The starting design was an antibody Fv modelled against a KTSC domain-containing protein from a candidate division KSB1 bacterium. All structures and binding effects described here were computed, not measured.

Target sequence: MASAILETKIERQPLKSHKLVSAGYDSDTWTFEVELKNGKVFQYYGVPEYIYKLFEEEDAKARFFDEYIKDAGYSFSQVD

Starting design: VH: QVQLQQPGTELVNPGASLKMSCKTSGYTFTRHHMHWVKQTPGQGLEWIGAINPYDGSTSYSQKFKGKATLTTDTSSSTAYMQLSSLTSEDSAVYYCARAEYNSLAYWGQGTSVTVSS VL: QIVLTQSPSSLAVSVGEKVTLSCKSSQSPPHPLILLLLLAWYQQKSGRSPKLLLHWGYTRASGVPDRFTGSGSGTDFTLTISSVKAEDLAVYYCQQIHKMRITFGGGTKLEIK

Co-folded model of the target and the binder:
């Protein structure tokens, strides 16, 4: 999926996680981006910044992502 | 504009199965979860389950496991719910509703199901 | 399993009065505000589909008048109607989502005297 031209570039930071490789957030567009161990990259839209801040503080990042981002009803797309 | 179109009424016999549709338009079908909700007349809202059309993953209320089956057809942008082994307790209005921002922003008009003898 | 308890179950008020509706979650939050951001409120008028009023606990959906406000923290949430109008006759539901699962409260029926 070649969507980089139409989407906000989001700088990702490496993560320590069994499932997640890196994640980033753009506060201007409320967009959360995550790279998974399988190489896929997803964007989630309309994620409140407070949720991202909690994700940054969370030790169990894969569980937090699943519960409060991936499965929380936000619209999303695969961007890589 | 986002639209969720459901058939208005279904009359079915006890013991039969019913597969009802929720045809969508006005958005990218695979980018949003779809939920199904039961409401018996004069009563509250009862969540049945949800499906992620991107990968087909589902979640069901414990009450509806074995009763409801959720599927999608991405080529027609349509979500389906099948109810099995129908009884009079299944007579209700069934809504499809599309997830948005941790909520259900768009609702179908509902399918009124009557299970008769 | 998450339970949302709404109170009161019904109430009757006059046009122009302030109304506060309660929703309480059985889930223990990992942080004070996270459950609020997972909360939504719906209005359902007789014979119609539910209508989203608020999402993220306090953000009004498009076209919802500013007399509807939401608040809360921890497990306790409120919907306030600052000056009730006759058209506000409805049942109001709170809703929480977790792991694709949705829980609805039992509803509060608002009647206009």
């Amino acid at each position: 999926m070649a969507s980089a031209i139409l989407e906000t570039k989001i700088e990702r930071q490496p993560l320590k996680s069994h499932k997640l490789v890196s994640a980033g957030y753009d506060s201007d567009t409320w967009t959360f981006e995550v790279e998974l161990k399988n190489g896929k990259v997803f964007q989630y839209y309309g994620v409140p910044e407070y949720i991202y801040k909690l994700f940054e503080e969370e030790d169990a990042k894969a569980r937090f992502f699943d519960e409060y981002i991936k499965d929380a009803g936000y619209s999303f797309s695969q961007v890589d | 504009q986002v639209q969720l179109q459901q058939p208005g009424t279904e009359l079915v016999n006890p013991g039969a199965s019913l597969k009802m549709s929720c045809k969508t338009s006005g958005y990218t079908f695979t980018r949003h979860h779809m939920h199904w909700v039961k409401q018996t007349p004069g009563q509250g809202l009862e969540w049945i389950g949800a499906i992620n059309p991107y990968d087909g993953s589902t979640s069901y209320s414990q009450k509806f496991k074995g009763k409801a089956t959720l599927t999608t057809d991405t080529s027609s942008s349509t979500a389906y719910m099948q109810l099995s082994s129908l009884t009079s307790e299944d007579s209700a209005v069934y809504y499809c509703a599309r997830a948005e921002y941790n909520s259900l922003a768009y609702w179908g008009q509902g399918t009124s199901v009557t299970v008769s003898s | 399993q998450i339970v949302l308890t709404q109170s009161p179950s019904s109430l009757a008020v006059s046009v122009g009065e302030k109304v506060t509706l309660s929703c309480k979650s059985s889930q223990s939050p990992p942080h004070p505000l996270i459950l609020l951001l997972l909360l939504a409120w719906y209005q359902q008028k007789s014979g119609r589909s539910p209508k989203l009023l608020l999402h993220w606990g306090y953000t009004r959906a498009s076209g919802v008048p500013d007399r509807f406000t939401g608040s809360g923290s921890g497990t306790d949430f409120t919907l306030t109607i600052s000056s009730v109008k006759a058209e506000d006759l409805a049942v109001y539901y709170c809703q929480q989502i977790h792991k694709m699962r949705i829980t609805f409260g039992g509803g509060t029926k608002l009647e206009i005297k």

Residues are numbered sequentially along each chain, not by an antibody scheme. The heavy chain sat against the target's Ala72 to Ser75 loop and the strand that follows it, with heavy Tyr54 resting on Phe42, Phe76 and Gln78. Light CDR-L1 covered a hydrophobic, helical patch formed by target Tyr50, Ile51, Leu54, Phe64 and Tyr68, while light CDR-L3 met the target's acidic Glu67 and Asp71. This design was the initial template, meaning the best design so far, on which each candidate was built and against which it was judged.

The first candidate carried light Lys99Val, replacing a CDR-L3 lysine that formed a salt bridge with target Glu67. It was predicted to bind on par with the template. Valine touched target Glu67 and Asp71 without any charge pairing, which suggested that the salt bridge was replaceable. The swap was not kept.

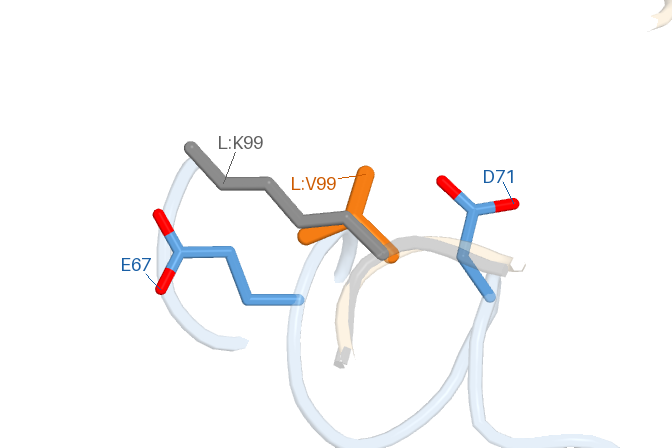
Light Lys99Val beside target Glu67 and Asp71, with the old side chain in gray, the new one in orange and target residues in blue. In every panel, a dashed line is a polar contact in that particular model; the text follows the consensus of the predictions, so the two can differ.

Heavy His33Tyr changed a CDR-H1 residue that lay against target Asp71 and Phe76. With this swap, modelled binding stayed about where it was. Tyrosine kept only the Phe76 contact, and gains and losses elsewhere in the interface may have cancelled out. The template retained histidine.

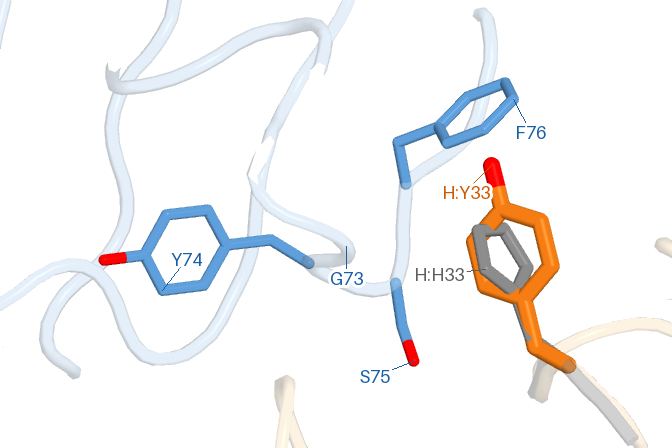
Heavy His33Tyr with target Gly73 to Phe76, the old binder laid onto the new pose.

Heavy Arg31, also in CDR-H1, made a backbone-to-backbone hydrogen bond with target Phe76 and leaned on Phe76 and Ser77. The binder was modified through Arg31Asp, and its predicted affinity fell. Aspartate only grazed target Ser75, Phe76 and Ser77, and the hydrogen bond was gone. A short, acidic side chain probably could not lie along the strand as arginine had.

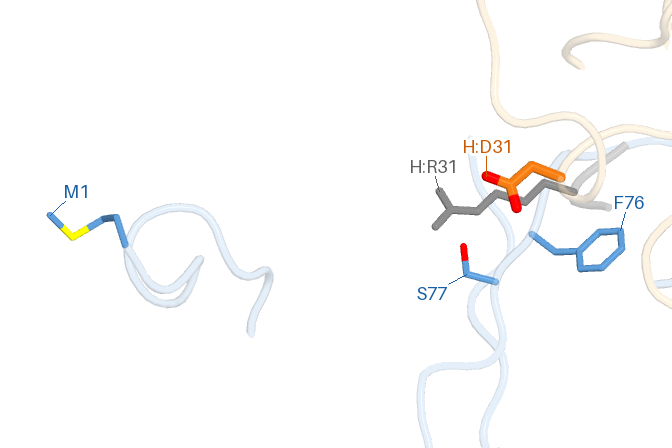
Heavy Arg31Asp with target Met1, Phe76 and Ser77.

Heavy Arg31Leu put a hydrophobic side chain in place of the same arginine beside target Phe76 and Ser77. When introduced, it impaired computed binding. The candidate could not be placed reliably on the target, so its contacts offered no explanation.

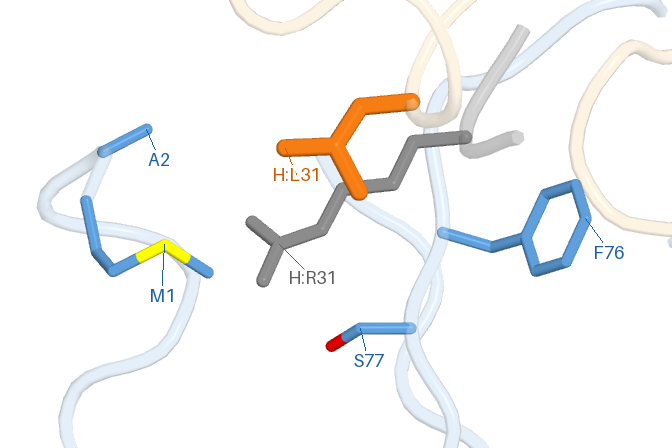
Heavy Arg31Leu with target Met1, Ala2, Phe76 and Ser77.

Light Pro30Leu replaced a CDR-L1 proline that rested on target Tyr68. The prediction was for a binder about as good as the template. Leucine reached target Phe64 as well as Tyr68, and heavy CDR-H3 gained backbone hydrogen bonds to target Gly73. These additions brought no evident benefit, and proline stayed.

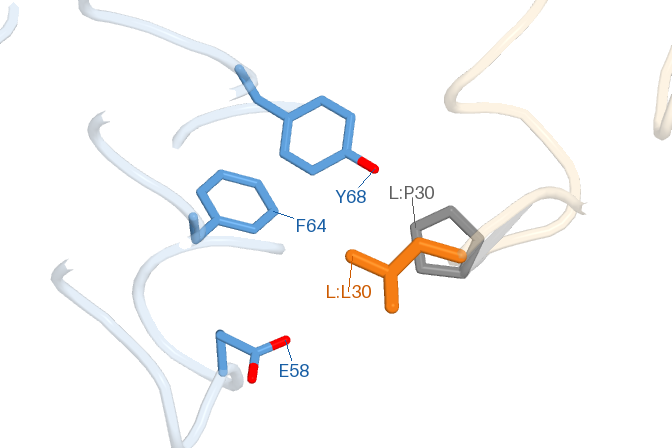
Light Pro30Leu with target Glu58, Phe64 and Tyr68.

Light Leu38, further along CDR-L1, also touched target Tyr68. When it came to Leu38Ile, predicted binding got worse. Isoleucine found no lasting contact with the target, and other contacts slipped, including that of light Ile97 with target Ala72. The two side chains are isomers, so the likely cause was shape: isoleucine branches closer to the backbone and may have been unable to meet the ring.

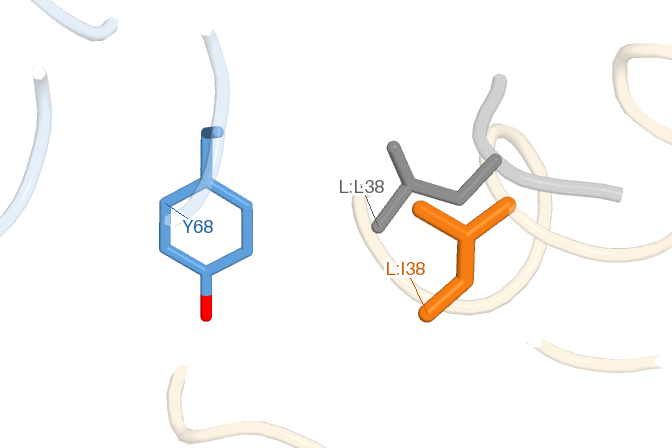
Light Leu38Ile with target Tyr68.

Light Pro30Tyr exchanged the proline on target Tyr68 for an aromatic residue. With the binder modified this way, its expected affinity held steady. Tyrosine touched target Phe64 and Tyr68, but light Ile34 lost contact with target Ile51 and Phe64. As with leucine, extra bulk here seemed to offer no net gain, and the template was unchanged.

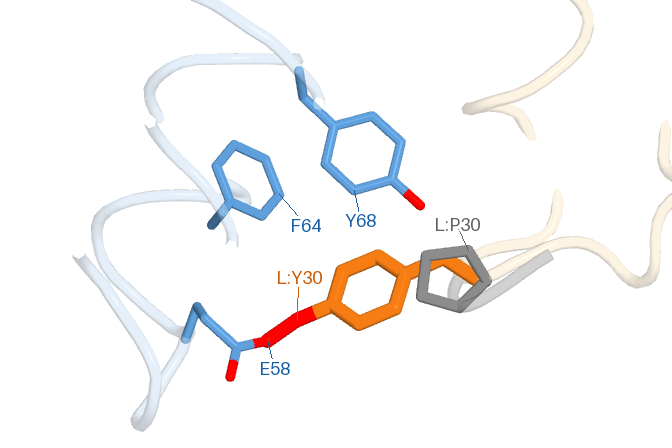
Light Pro30Tyr with target Glu58, Phe64 and Tyr68.

Heavy Arg31Trp placed a large ring system where arginine had lain along target Phe76 and Ser77. Introducing it weakened modelled binding. No dependable bound arrangement emerged, which left the structural cause open, and arginine remained.

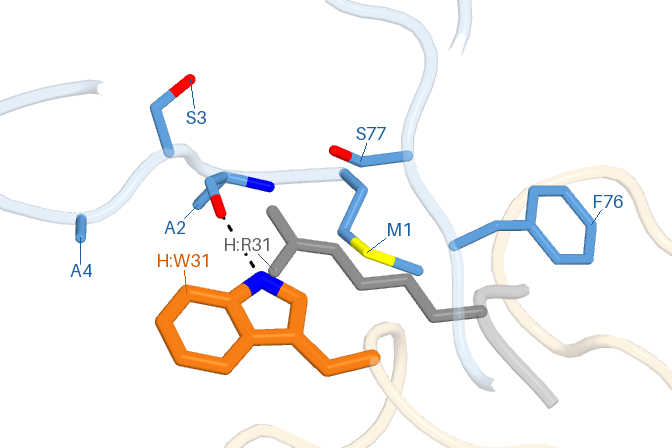
Heavy Arg31Trp with target Met1 to Ala4, Phe76 and Ser77.

Light Met100Asn altered a CDR-L3 residue that touched target Asp71 and shared a backbone hydrogen bond with it. This candidate was likely level with the template in predicted binding. Asparagine preserved those interactions and added a hydrogen bond to Asp71. A new polar bond often only repays the cost of displacing water, which may have happened here. The swap was not carried forward.

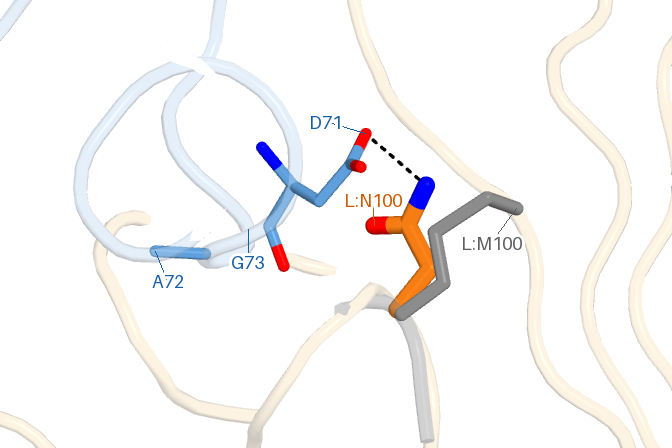
Light Met100Asn with target Asp71, Ala72 and Gly73.

Light Lys99Tyr returned to the lysine that paired with target Glu67. With this swap, computed binding got better, and the candidate became the template. Tyrosine lay against target Asp66 and Glu67, and heavy Asn102 gained a backbone hydrogen bond to target Ala72. Since valine had also removed the charge without benefit, the gain plausibly came from the broad ring covering this part of the helix.

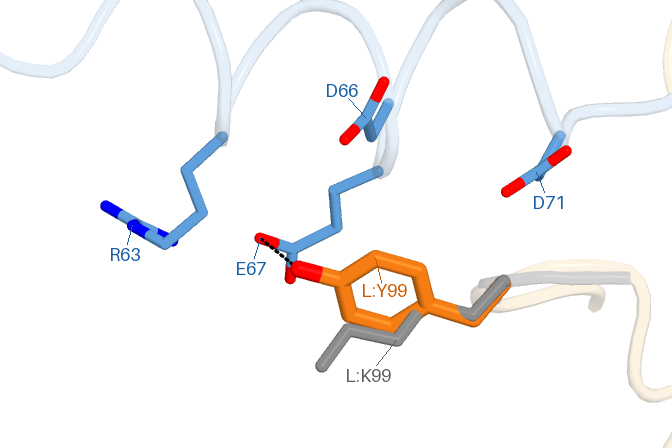
Light Lys99Tyr with target Arg63, Asp66, Glu67 and Asp71.

Light Pro29 in CDR-L1 had no persistent contact with the target. The new template was modified through Pro29Asn, and its predicted affinity barely moved. Asparagine hydrogen-bonded to target Tyr68, but giving up proline's rigidity may have offset that bond. The swap was left out.

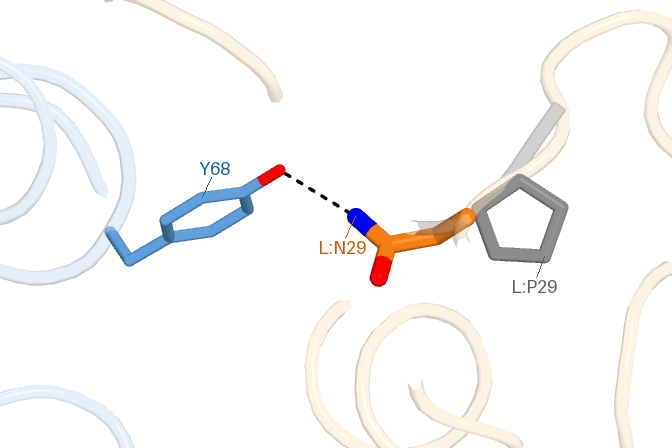
Light Pro29Asn with target Tyr68.

Heavy Tyr101Trp enlarged a CDR-H3 residue that sat against target Gly46. Once introduced, it impaired predicted binding and was not kept. Tryptophan touched target Tyr74 as well as Gly46, but the neighbouring heavy Asn102 lost its backbone hydrogen bond to target Ala72. The larger ring may have nudged CDR-H3 out of line with the target loop.

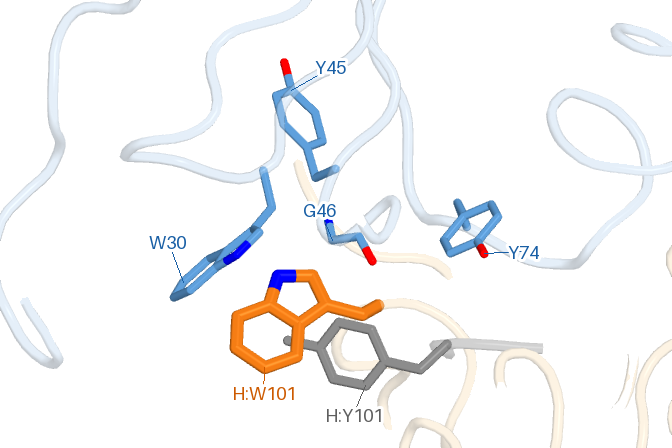
Heavy Tyr101Trp with target Trp30, Tyr45, Gly46 and Tyr74.

Heavy Arg31Val put a small, branched residue in place of the arginine along target Phe76 and Ser77. The candidate was expected to be a poorer binder than the template. Valine held the backbone hydrogen bond to Phe76 but lost the close contact with both residues, and heavy Asn102 again lost its backbone bond to target Ala72. The bond to Phe76 was apparently not enough without arginine's long side chain.

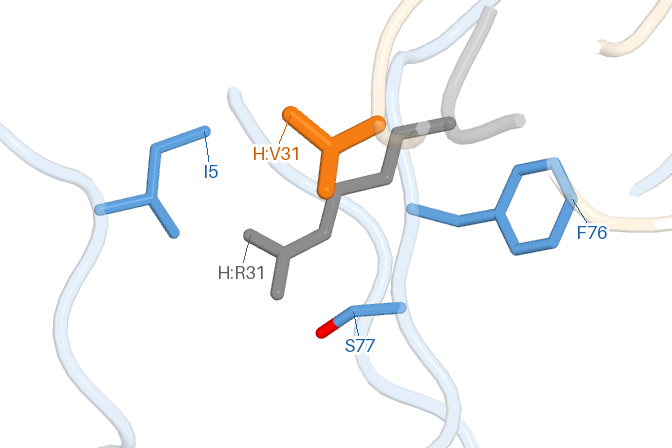
Heavy Arg31Val with target Ile5, Phe76 and Ser77.

Heavy Glu100Asp shortened a CDR-H3 residue that only brushed target Gly73. Here, modelled binding got better, and the swap joined light Tyr99 in the template. Aspartate's backbone formed a hydrogen bond with that of Gly73. With the charge unchanged, the shorter side chain probably let the two loops settle more closely together.

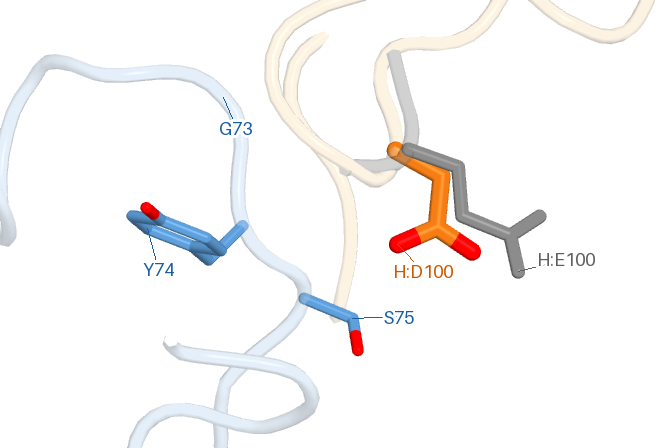
Heavy Glu100Asp with target Gly73, Tyr74 and Ser75.

In this template, heavy Tyr101 touched target Gly46 and made a backbone hydrogen bond with target Gly73. The binder was altered through Tyr101Leu, and its predicted affinity rose, making this candidate the template. Leucine kept both interactions, while heavy Asp100 gained a hydrogen bond to the backbone of target Ser75. Together with the tryptophan result on the earlier template, this suggested that less bulk here helped the neighbouring residues engage the target loop.

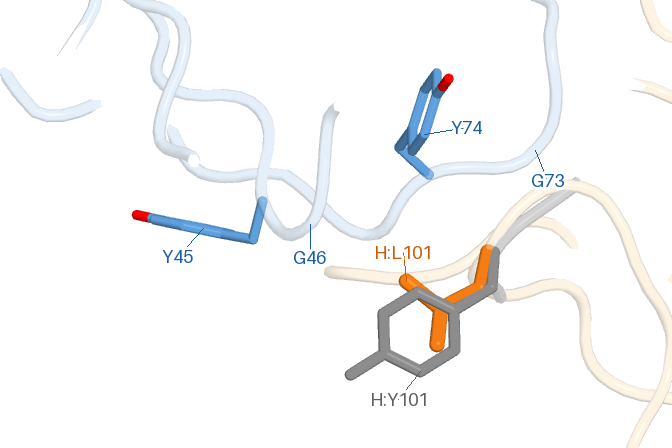
Heavy Tyr101Leu with target Tyr45, Gly46, Gly73 and Tyr74.

Light His31Arg replaced a CDR-L1 histidine that rested on target Leu54. When introduced, it had no clear effect on computed binding. Arginine stayed against Leu54 and added a salt bridge to target Glu57, perhaps too exposed to water to contribute much. Histidine was retained.

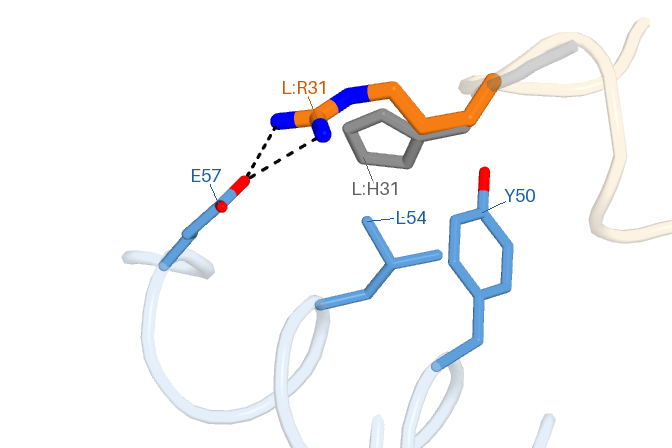
Light His31Arg with target Tyr50, Leu54 and Glu57.

The best design overall combined light Lys99Tyr, heavy Glu100Asp and heavy Tyr101Leu. It was predicted to bind far better than the starting design, and its interface was modelled with confidence.

Final design: VH: QVQLQQPGTELVNPGASLKMSCKTSGYTFTRHHMHWVKQTPGQGLEWIGAINPYDGSTSYSQKFKGKATLTTDTSSSTAYMQLSSLTSEDSAVYYCARADLNSLAYWGQGTSVTVSS VL: QIVLTQSPSSLAVSVGEKVTLSCKSSQSPPHPLILLLLLAWYQQKSGRSPKLLLHWGYTRASGVPDRFTGSGSGTDFTLTISSVKAEDLAVYYCQQIHYMRITFGGGTKLEIK

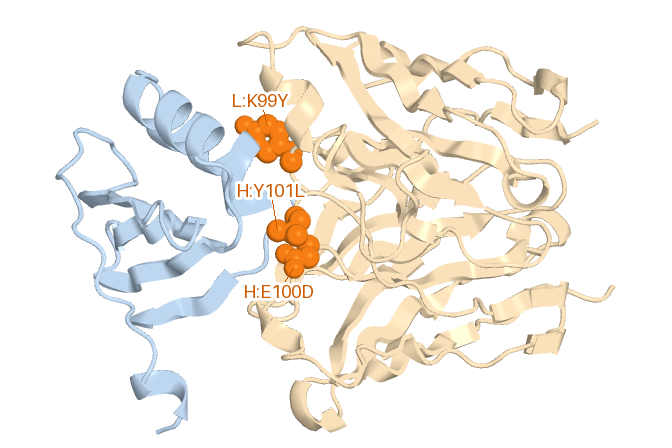
The final complex, with the target in pale blue, the binder in pale orange and the side chains changed by light Lys99Tyr, heavy Glu100Asp and heavy Tyr101Leu as orange spheres.

The predictions favored a heavy CDR-H3 fitted closely to the backbone of target Ala72 to Ser75, with a short aspartate at heavy 100, leucine rather than a large aromatic at heavy 101, and heavy Asn102 supplying further hydrogen bonds. They also favored arginine at heavy 31 along target Phe76 and Ser77, leucine at light 38 against target Tyr68, and a tyrosine ring at light 99 over target Asp66 and Glu67. Heavy Tyr54 and light Leu33, Ile34, Leu37 and Trp56 provided aromatic and aliphatic cover for the target's hydrophobic surfaces, although no candidate tested them.

The swaps to avoid, by these predictions, were replacing heavy Arg31, enlarging heavy 101 to tryptophan and moving the branch point at light 38. Extra bulk at light 30, and new hydrogen bonds or salt bridges from light 29, 31 and 100, were tolerated but left expected affinity about the same.